The target is the putative ABC transporter ATP-binding protein AlbC, from bacteria.

Target sequence: MFMQAGKVGKSASNEGEERRHLLSMKGLAAWYRAETDAVISNLNLEIGPHQIIGLVGLNGAGKSTLLHVLSGIHRHYSLERLLWKNEETSLTSPAFKRSRYTVFSEDESFEYFTFEEYVRHVFQSYGQEVRNEILDELVAGFKFQNYRNSFLGQLSMGSRRKAYLITGFALRPELLLLDEPVNGLDFESTEFLYRMMNEYRRHGAILFSSHVLESLCLTSDSIIILEAGSIRHTFLQGDMDPEFIRGVLNK

Starting binder, a minibinder of 63 residues: MKESKEIRKLKREIMKLIFDNGGSEKQIEEIIKMVKSKYGDDEIKSFEKFFRHALIFVSTFFD

Here is the predicted structure of the unmutated complex.
Amino acid sequence: MFMQAGKVGKSASNEGEERRHLLSMKGLAAWYRAETDAVISNLNLEIGPHQIIGLVGLNGAGKSTLLHVLSGIHRHYSLERLLWKNEETSLTSPAFKRSRYTVFSEDESFEYFTFEEYVRHVFQSYGQEVRNEILDELVAGFKFQNYRNSFLGQLSMGSRRKAYLITGFALRPELLLLDEPVNGLDFESTEFLYRMMNEYRRHGAILFSSHVLESLCLTSDSIIILEAGSIRHTFLQGDMDPEFIRGVLNK
Amino acid sequence: MKESKEIRKLKREIMKLIFDNGGSEKQIEEIIKMVKSKYGDDEIKSFEKFFRHALIFVSTFFD
């Protein structure tokens, strides 16, 4: 280069500009009863392939609704365009379904399975073999050893959330969706979750919601403030100060 | 939830069938027919929300 400036290197700065988006969504609207009462209106979202994105906002802002739309469980929506790995697709396409997994804030659908049964069925549905070393490490990290053969319906809310978190991290989908994953966890489990989220960048992207600004700041590459069903602001890594973000939320 | 032991066992068996069959509409119809042949139409109304909810959740994994 100039190397003139004789350098060789612009590689690092150019890599960011050459990255493909993992998910690109435009014009999302979502509702529960009637489209006139939409909870989400004209929302645009971009997710990079190894990116952790945090969602924050007051109750009713649409955080869980957005995650539920992306998970496929919420079916009252419309959208202008959805790209997955830069190709047009739909939320119901098989390729997208096999590439995502959602840990919901509350989930009673699988109360009649033990944890071991649940994991086996999920992996079978994804066409994957359980990687026992990885599963065992996650079980140990959440101190879940004594619950492996418990029915999910017999677990406390916090322990049931650990069961779903363990499954999601063991499955390693390209997109992991987490709805309030910290809620109900003790301190040690929360610290372990942060380590697993930060390590997950090797495997895929995470989109998660949280009430806890420090959690968002410790894990996220960007933080999206959702207000009244649309994006109010996006904080990038250089702007992640809990006090500043809290100030914007409270205005 | 205050369910009889028999109903819980049946819901567990239905969930396994849904997972094993991937939740296709044809397989849903077969499961409904089997439940109706065993319990009749009036008794299966209690399964309605559970059954639809379970199929929706399983469908989030694949087809």

Structures and outcomes here are all computed, not measured: each effect is inferred by comparing how a structure prediction model scores the interfaces, so whether any of these designs really binds is unknown.

The first design makes one substitution in the starting binder, F61L, in the loop that follows helix 3 near the C-terminus. The parent's placement on the target is not predicted reliably, so the contacts of F61 cannot be stated. The change is expected to leave affinity about where it was, and the starting binder remains the parent. In the new model, L61 rests against the target's Y101. Leucine is smaller than phenylalanine but still greasy, which may be why the swap is tolerated.

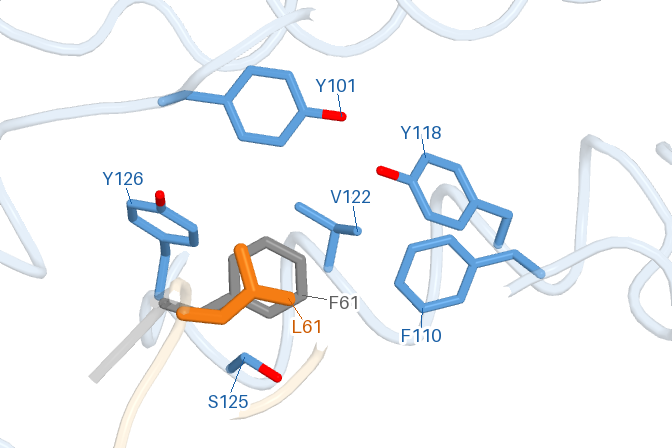
Close-up of F61L, with the old side chain in gray, the new one in orange and the target's Y101, F110, Y118, V122, S125 and Y126 in blue. In every panel, a dashed line is a polar contact in that particular model; the description keeps to bonds found in a majority of the models.

Next come three substitutions together: M15F in helix 1, F57L in helix 3 and F61I in the C-terminal loop. The parent again offers no dependable contacts for any of them. The combination is expected to reduce affinity, so it is dropped. The new model is no more certain about where these side chains sit, and nothing separates the effect of one substitution from the others.

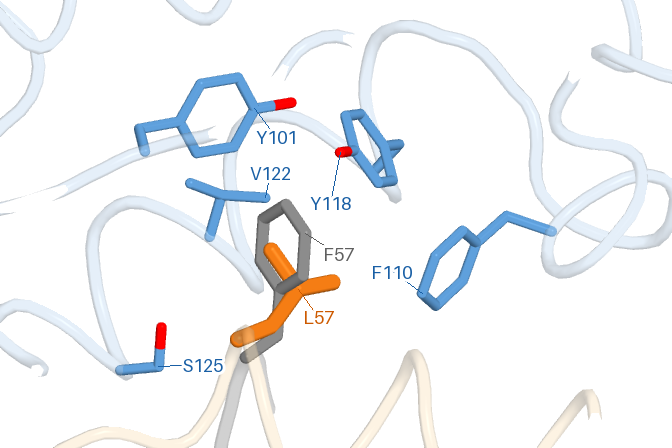
Close-up of F57L, with the parent laid onto the new pose and the target's Y101, F110, Y118, V122 and S125 shown.

E3Y changes the loop ahead of helix 1, replacing a small acidic side chain with a large aromatic one. What E3 touches in the parent is unresolved. This design, too, is expected to reduce affinity, and the parent stands. Y3 has no trustworthy placement either, so the contacts do not explain the loss.

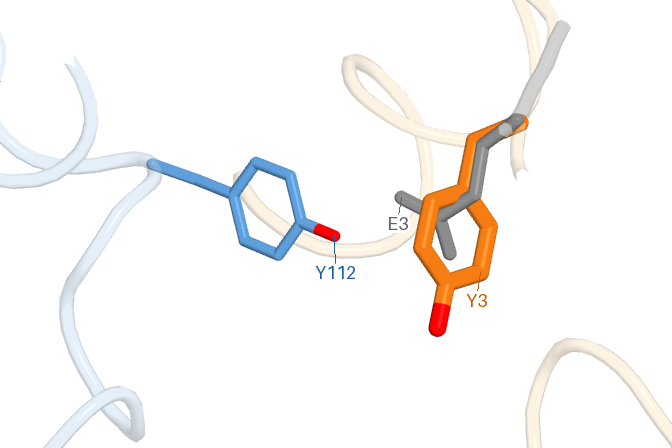
Close-up of E3Y, with the target's Y112 shown.

F19I sits toward the end of helix 1 and trades an aromatic ring for a branched aliphatic chain. The parent's model is too uncertain to say what F19 meets. The prediction is reduced affinity, and the substitution is not kept. With I19 equally uncertain, the most one can infer is that the ring itself may matter here.

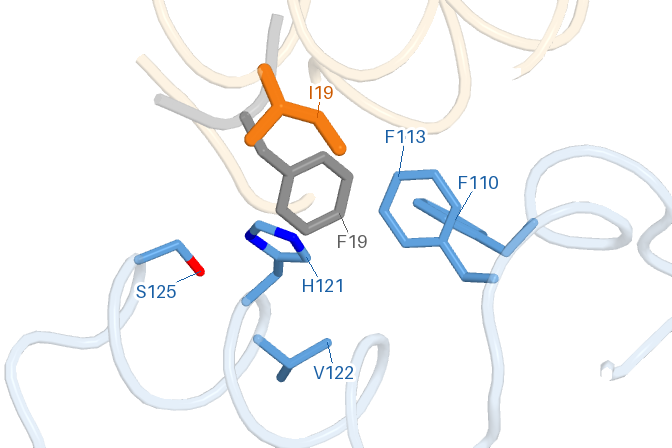
Close-up of F19I, with the target's F110, F113, H121, V122 and S125 shown.

K11V, also in helix 1, swaps a long, positively charged side chain for a short hydrophobic one. The contacts of K11 are not established in the parent. Predicted affinity hardly moves, so the parent is retained. V11 is modelled against the target's Y112, where a small hydrophobic group could plausibly make up for the lost lysine.

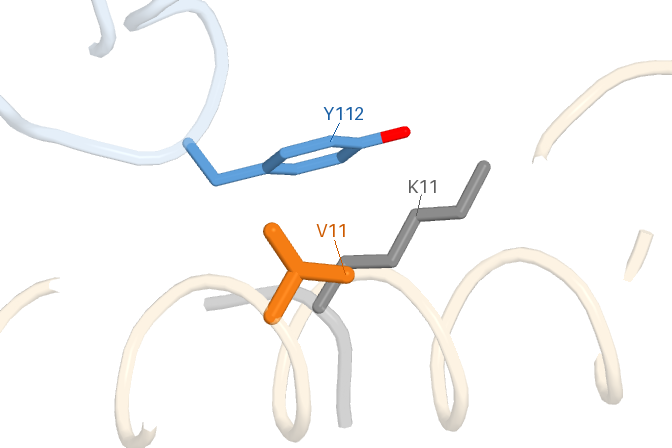
Close-up of K11V, with the target's Y112 shown.

Position 3 is then tried with an aliphatic residue, E3L. As before, the parent gives no reliable partner for E3. The design is expected to reduce affinity and goes no further. L3 has no dependable position, but leucine and tyrosine both remove the negative charge, and that may be part of the problem.

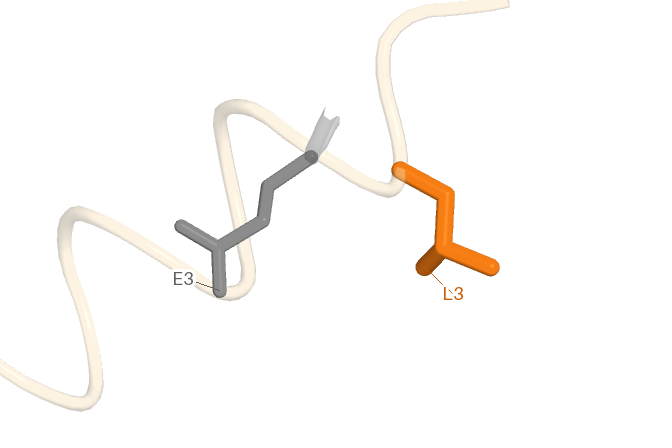
Close-up of E3L, with the parent laid onto the new pose and no target residue near enough to be drawn.

Another triple follows: R12I in helix 1, H53T in helix 3 and F61Q in the C-terminal loop. None of the three original residues has a settled set of contacts in the parent. Together the substitutions are expected to reduce affinity, and the parent is unchanged. The new contacts are just as unclear, so the loss cannot be assigned to any one of them.

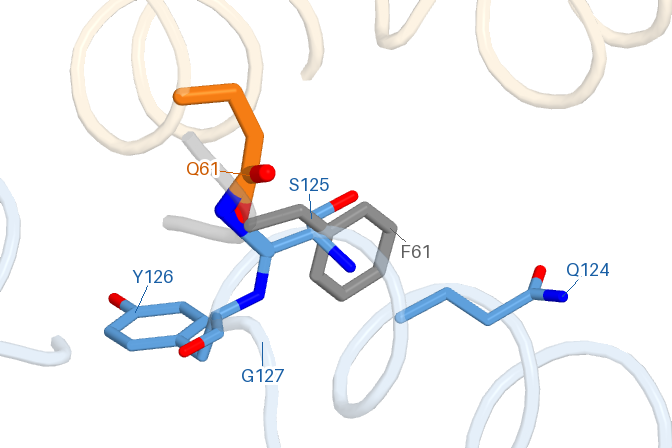
Close-up of F61Q, with the parent laid onto the new pose and the target's Q124, S125, Y126 and G127 shown.

F19L returns to the end of helix 1 with a different aliphatic side chain. The surroundings of F19 are still undefined in the parent. Reduced affinity is the expectation once more, and F19 stays. L19 cannot be placed with confidence, but like isoleucine it lacks the aromatic ring, which fits the same tentative reading.

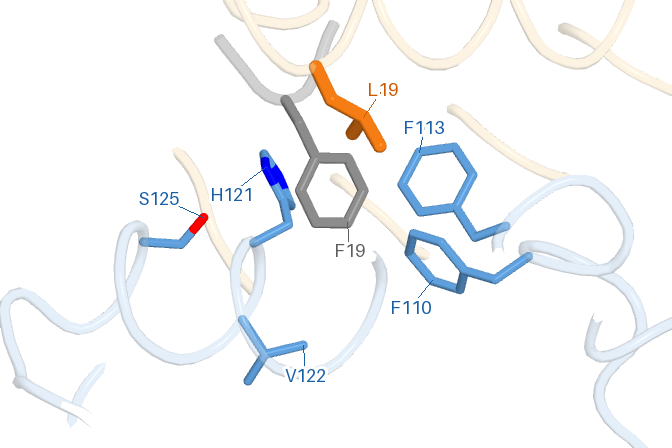
Close-up of F19L, with the target's F110, F113, H121, V122 and S125 shown.

The next design combines K11E in helix 1, D20E in the loop after it and S59Y in helix 3. The parent shows no trustworthy contacts for these residues. The set is expected to reduce affinity and is set aside. The model does not resolve the new side chains, and the three effects cannot be told apart.

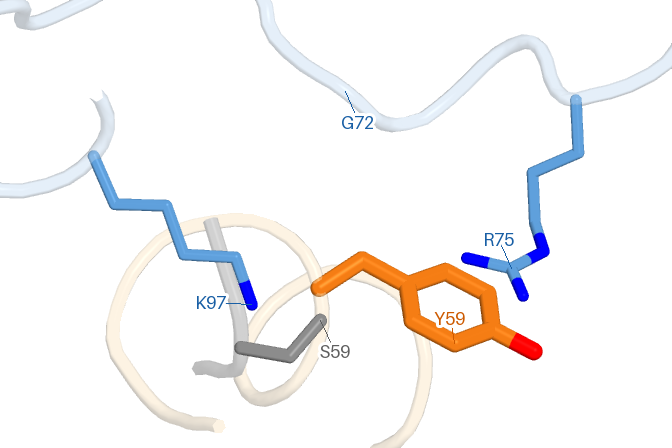
Close-up of S59Y, with the target's G72, R75 and K97 shown.

I56L is a subtle substitution in helix 3: the two side chains have the same atoms, branched differently. I56 has no established partner in the parent. This design is expected to enhance affinity, and it becomes the new parent. L56 now sits against the target's I73, a match of two hydrophobic side chains that the leucine shape may suit better.

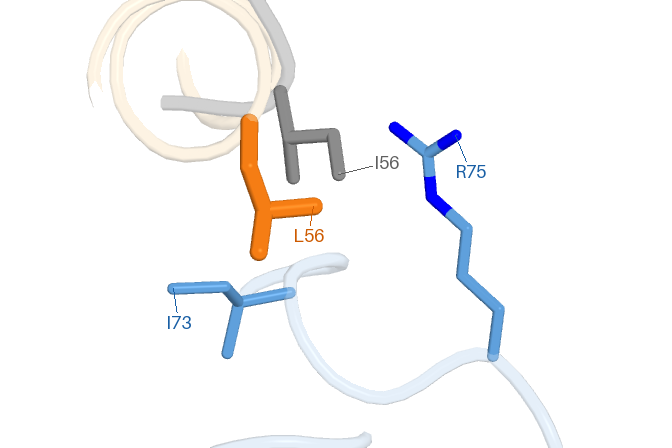
Close-up of I56L, with the target's I73 and R75 shown.

F57I works one residue along helix 3. In the new parent, whose pose is better defined, F57 lies against the target's I73, F104, D107, S109 and F110. The substitution leaves predicted affinity about the same, so the parent is kept. I57 holds on to F104 and F110 only. Nearby, F50 gains S109, T60 trades I73 for G72, and F61 loses F110. The smaller side chain reaches less, yet it still covers two aromatic residues, which may be enough to hold level.

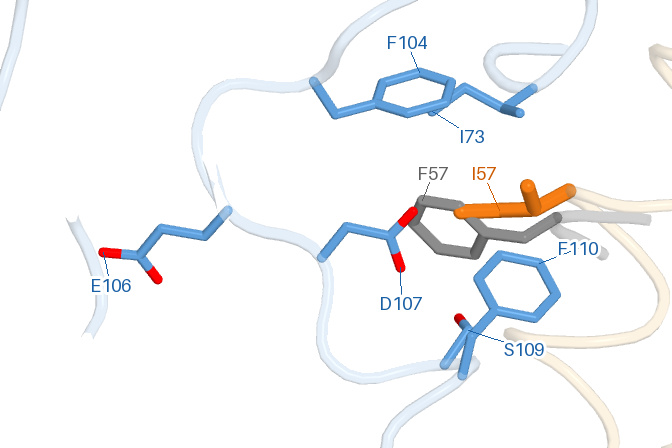
Close-up of F57I, with the target's I73, F104, E106, D107, S109 and F110 shown.

F19M gives the end of helix 1 a long, flexible side chain. F19 in the parent nestles among the target's F110, F113 and H121. The design is expected to reduce affinity and is not carried forward. M19 touches the same three residues, but E3 no longer rests against Y112 and K11 loses its hydrogen bond to it. With isoleucine, leucine and methionine all expected to weaken binding, an aromatic ring among these aromatic neighbors looks like the better fit.

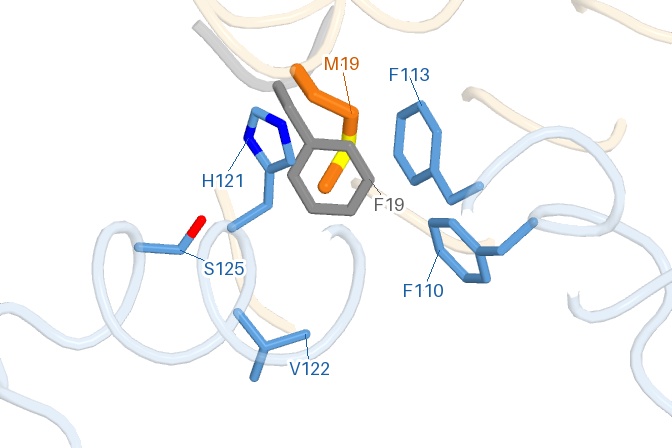
Close-up of F19M, with the target's F110, F113, H121, V122 and S125 shown.

Three substitutions near the N-terminus come next: E3D in the loop, and M15L and K16F in helix 1. In the parent, E3 hydrogen-bonds to the target's Y112 and rests against it, M15 touches F110 and F113, and K16 lies along F113. The trio is expected to enhance affinity by a large margin, and all three are carried forward. D3 keeps the hydrogen bond, though it sits near the like-charged E111. L15 adds Y112 to its contacts, and F16 reaches both F113 and H121. The F61 backbone gains a hydrogen bond to K97, while K11 loses the one to Y112. The added hydrophobic and aromatic contact is a likely contributor, but the three effects are not separated.

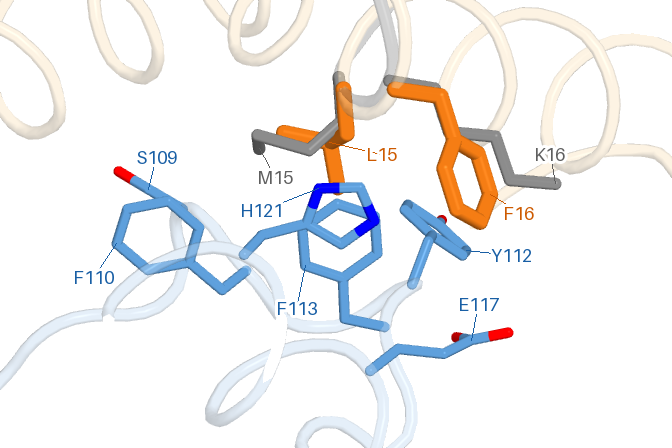
Close-up of M15L and K16F, with the target's S109, F110, Y112, F113, E117 and H121 shown.

R12N tests a residue in the middle of helix 1. R12 in the parent forms a salt bridge with the target's E117, hydrogen-bonds to the backbone of Y112, and lies against Y112 and F151. The shorter, uncharged asparagine is expected to reduce affinity severely, and R12 is kept. N12 has no dependable placement. It cannot supply a positive charge for E117, which probably accounts for much of the loss.

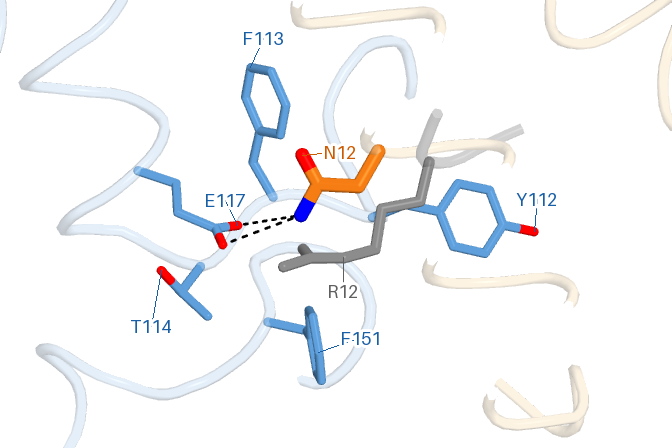
Close-up of R12N, with the target's Y112, F113, T114, E117 and F151 shown.

R8W sits one turn earlier in helix 1, where the parent's R8 lies against Y112. The substitution is expected to enhance affinity and enters the parent. W8 stays on Y112 and also reaches F151. A broad aromatic side chain plausibly suits these two aromatic residues better than a charged one.

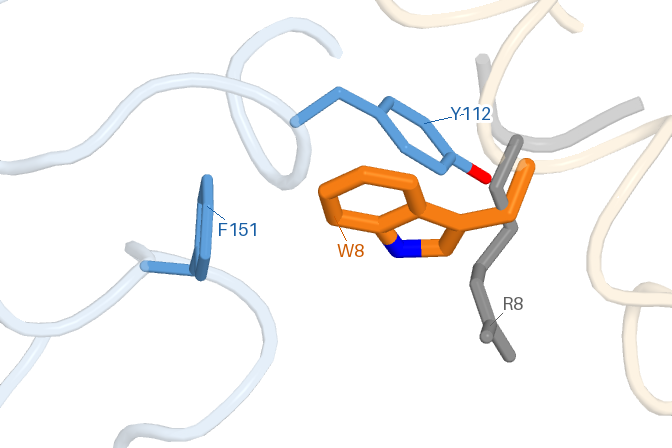
Close-up of R8W, with the target's Y112 and F151 shown.

A further triple joins N21L in the loop after helix 1, K33E in helix 2 and F50Y in helix 3. N21 and K33 have no lasting contact with the target, whereas F50 rests on Y112. The combination is expected to reduce affinity greatly, so the parent stands. Y50 keeps Y112, adds S109 and hydrogen-bonds to the S109 backbone. Meanwhile F61 loses F110 and Y118, and F62 gives up P94 while its backbone gains a hydrogen bond to K97. The lost aromatic contacts may contribute, but no single substitution can be blamed.

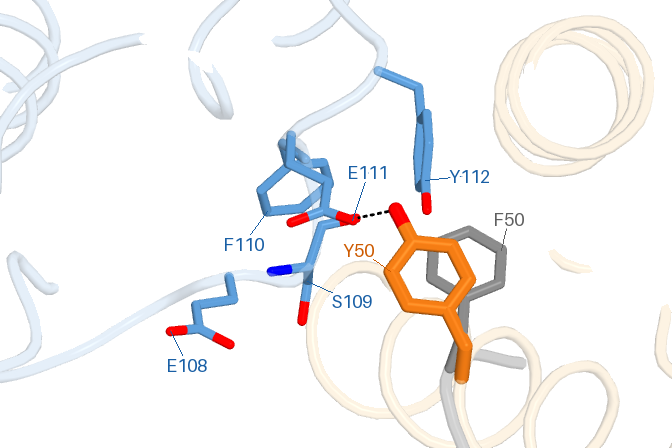
Close-up of F50Y, with the target's E108, S109, F110, E111 and Y112 shown.

N21L is then made alone. Neither N21 nor its replacement touches the target steadily. The design is still expected to reduce affinity, and N21 remains. The contacts do not explain this: F62 even gains contact with S125, and D63 forms a backbone-to-backbone hydrogen bond with the same residue.

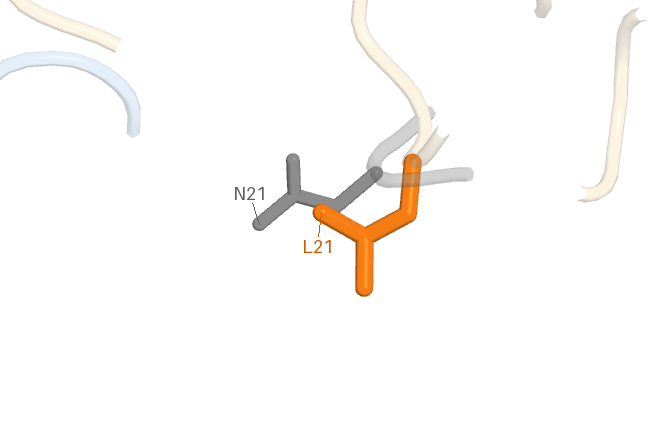
Close-up of N21L, with no target residue near enough to be drawn.

The next design pairs N21L and F50Y with F62Q in the C-terminal loop. In the parent, N21 is free of the target, F50 lies against Y112, and F62 sits among P94, K97, R98 and Y126. A large reduction in affinity is expected, and the parent is kept. The binder shifts on the target. Y50 touches E108, S109 and Y112, but Q62 finds no steady partner and F57 loses I73, F104 and D107. New contacts from K49 to E108, and from R52 and H53 to I73, do not compensate. Replacing a large aromatic with polar glutamine at 62 may contribute, though the effects are not separated.

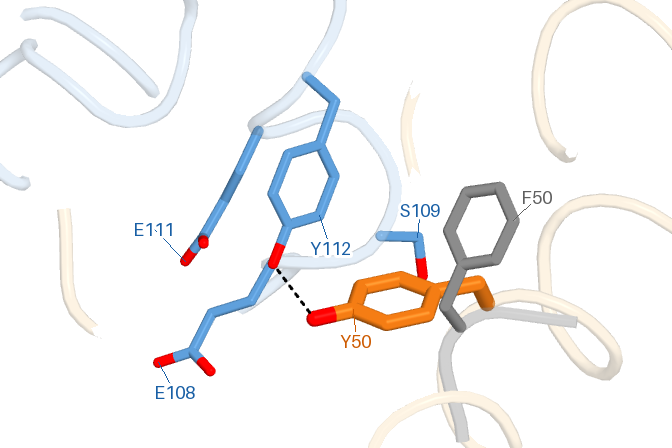
Close-up of F50Y, with the parent laid onto the new pose and the target's E108, S109, E111 and Y112 shown.

The best design overall is therefore the one that carries E3D, R8W, M15L, K16F and I56L, with a large predicted gain in affinity over the starting binder.

Final sequence: MKDSKEIWKLKREILFLIFDNGGSEKQIEEIIKMVKSKYGDDEIKSFEKFFRHALLFVSTFFD

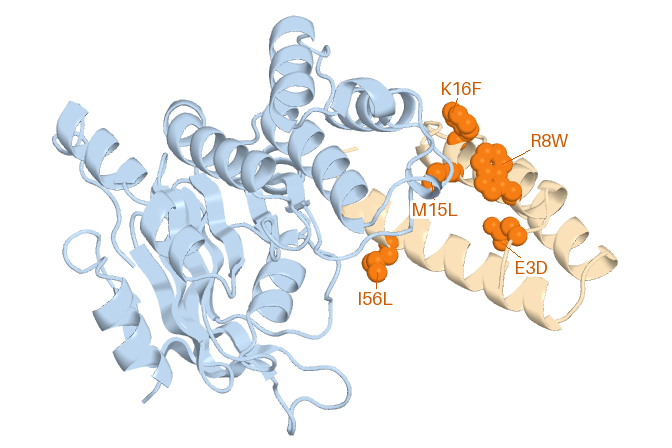
The whole final complex, with the target in pale blue, the binder in pale orange and the side chains that differ from the start as orange spheres.

What the predictions favor is a binder that meets this largely aromatic surface with helix 1, helix 3 and the C-terminal loop. Y112 is the busiest point, touched by D3, W8, K11, R12, L15 and F50. Position 12 wants a long, positively charged side chain for E117; asparagine is the clearest single loss. Position 19 wants phenylalanine, since isoleucine, leucine and methionine are all expected to weaken binding. Tryptophan suits position 8, and leucine is favored over isoleucine at 56. Leucine at 15 and phenylalanine at 16 look promising, but they arrived together with E3D. At position 3 an acid seems preferable to tyrosine or leucine.

Some positions are more forgiving. Isoleucine at 57, leucine at 61 and valine at 11 each leave the prediction about level, so hydrophobic contact at 57 and 61 may matter more than the exact side chain. F62 fills a sizeable contact in the parent and is best left alone, although glutamine there was tried only alongside other changes. The same doubt covers tyrosine at 50, which appears only in combinations expected to be much weaker. Finally, a position away from the target is not automatically free to change: N21L alone is expected to cost affinity, for reasons the contacts do not reveal.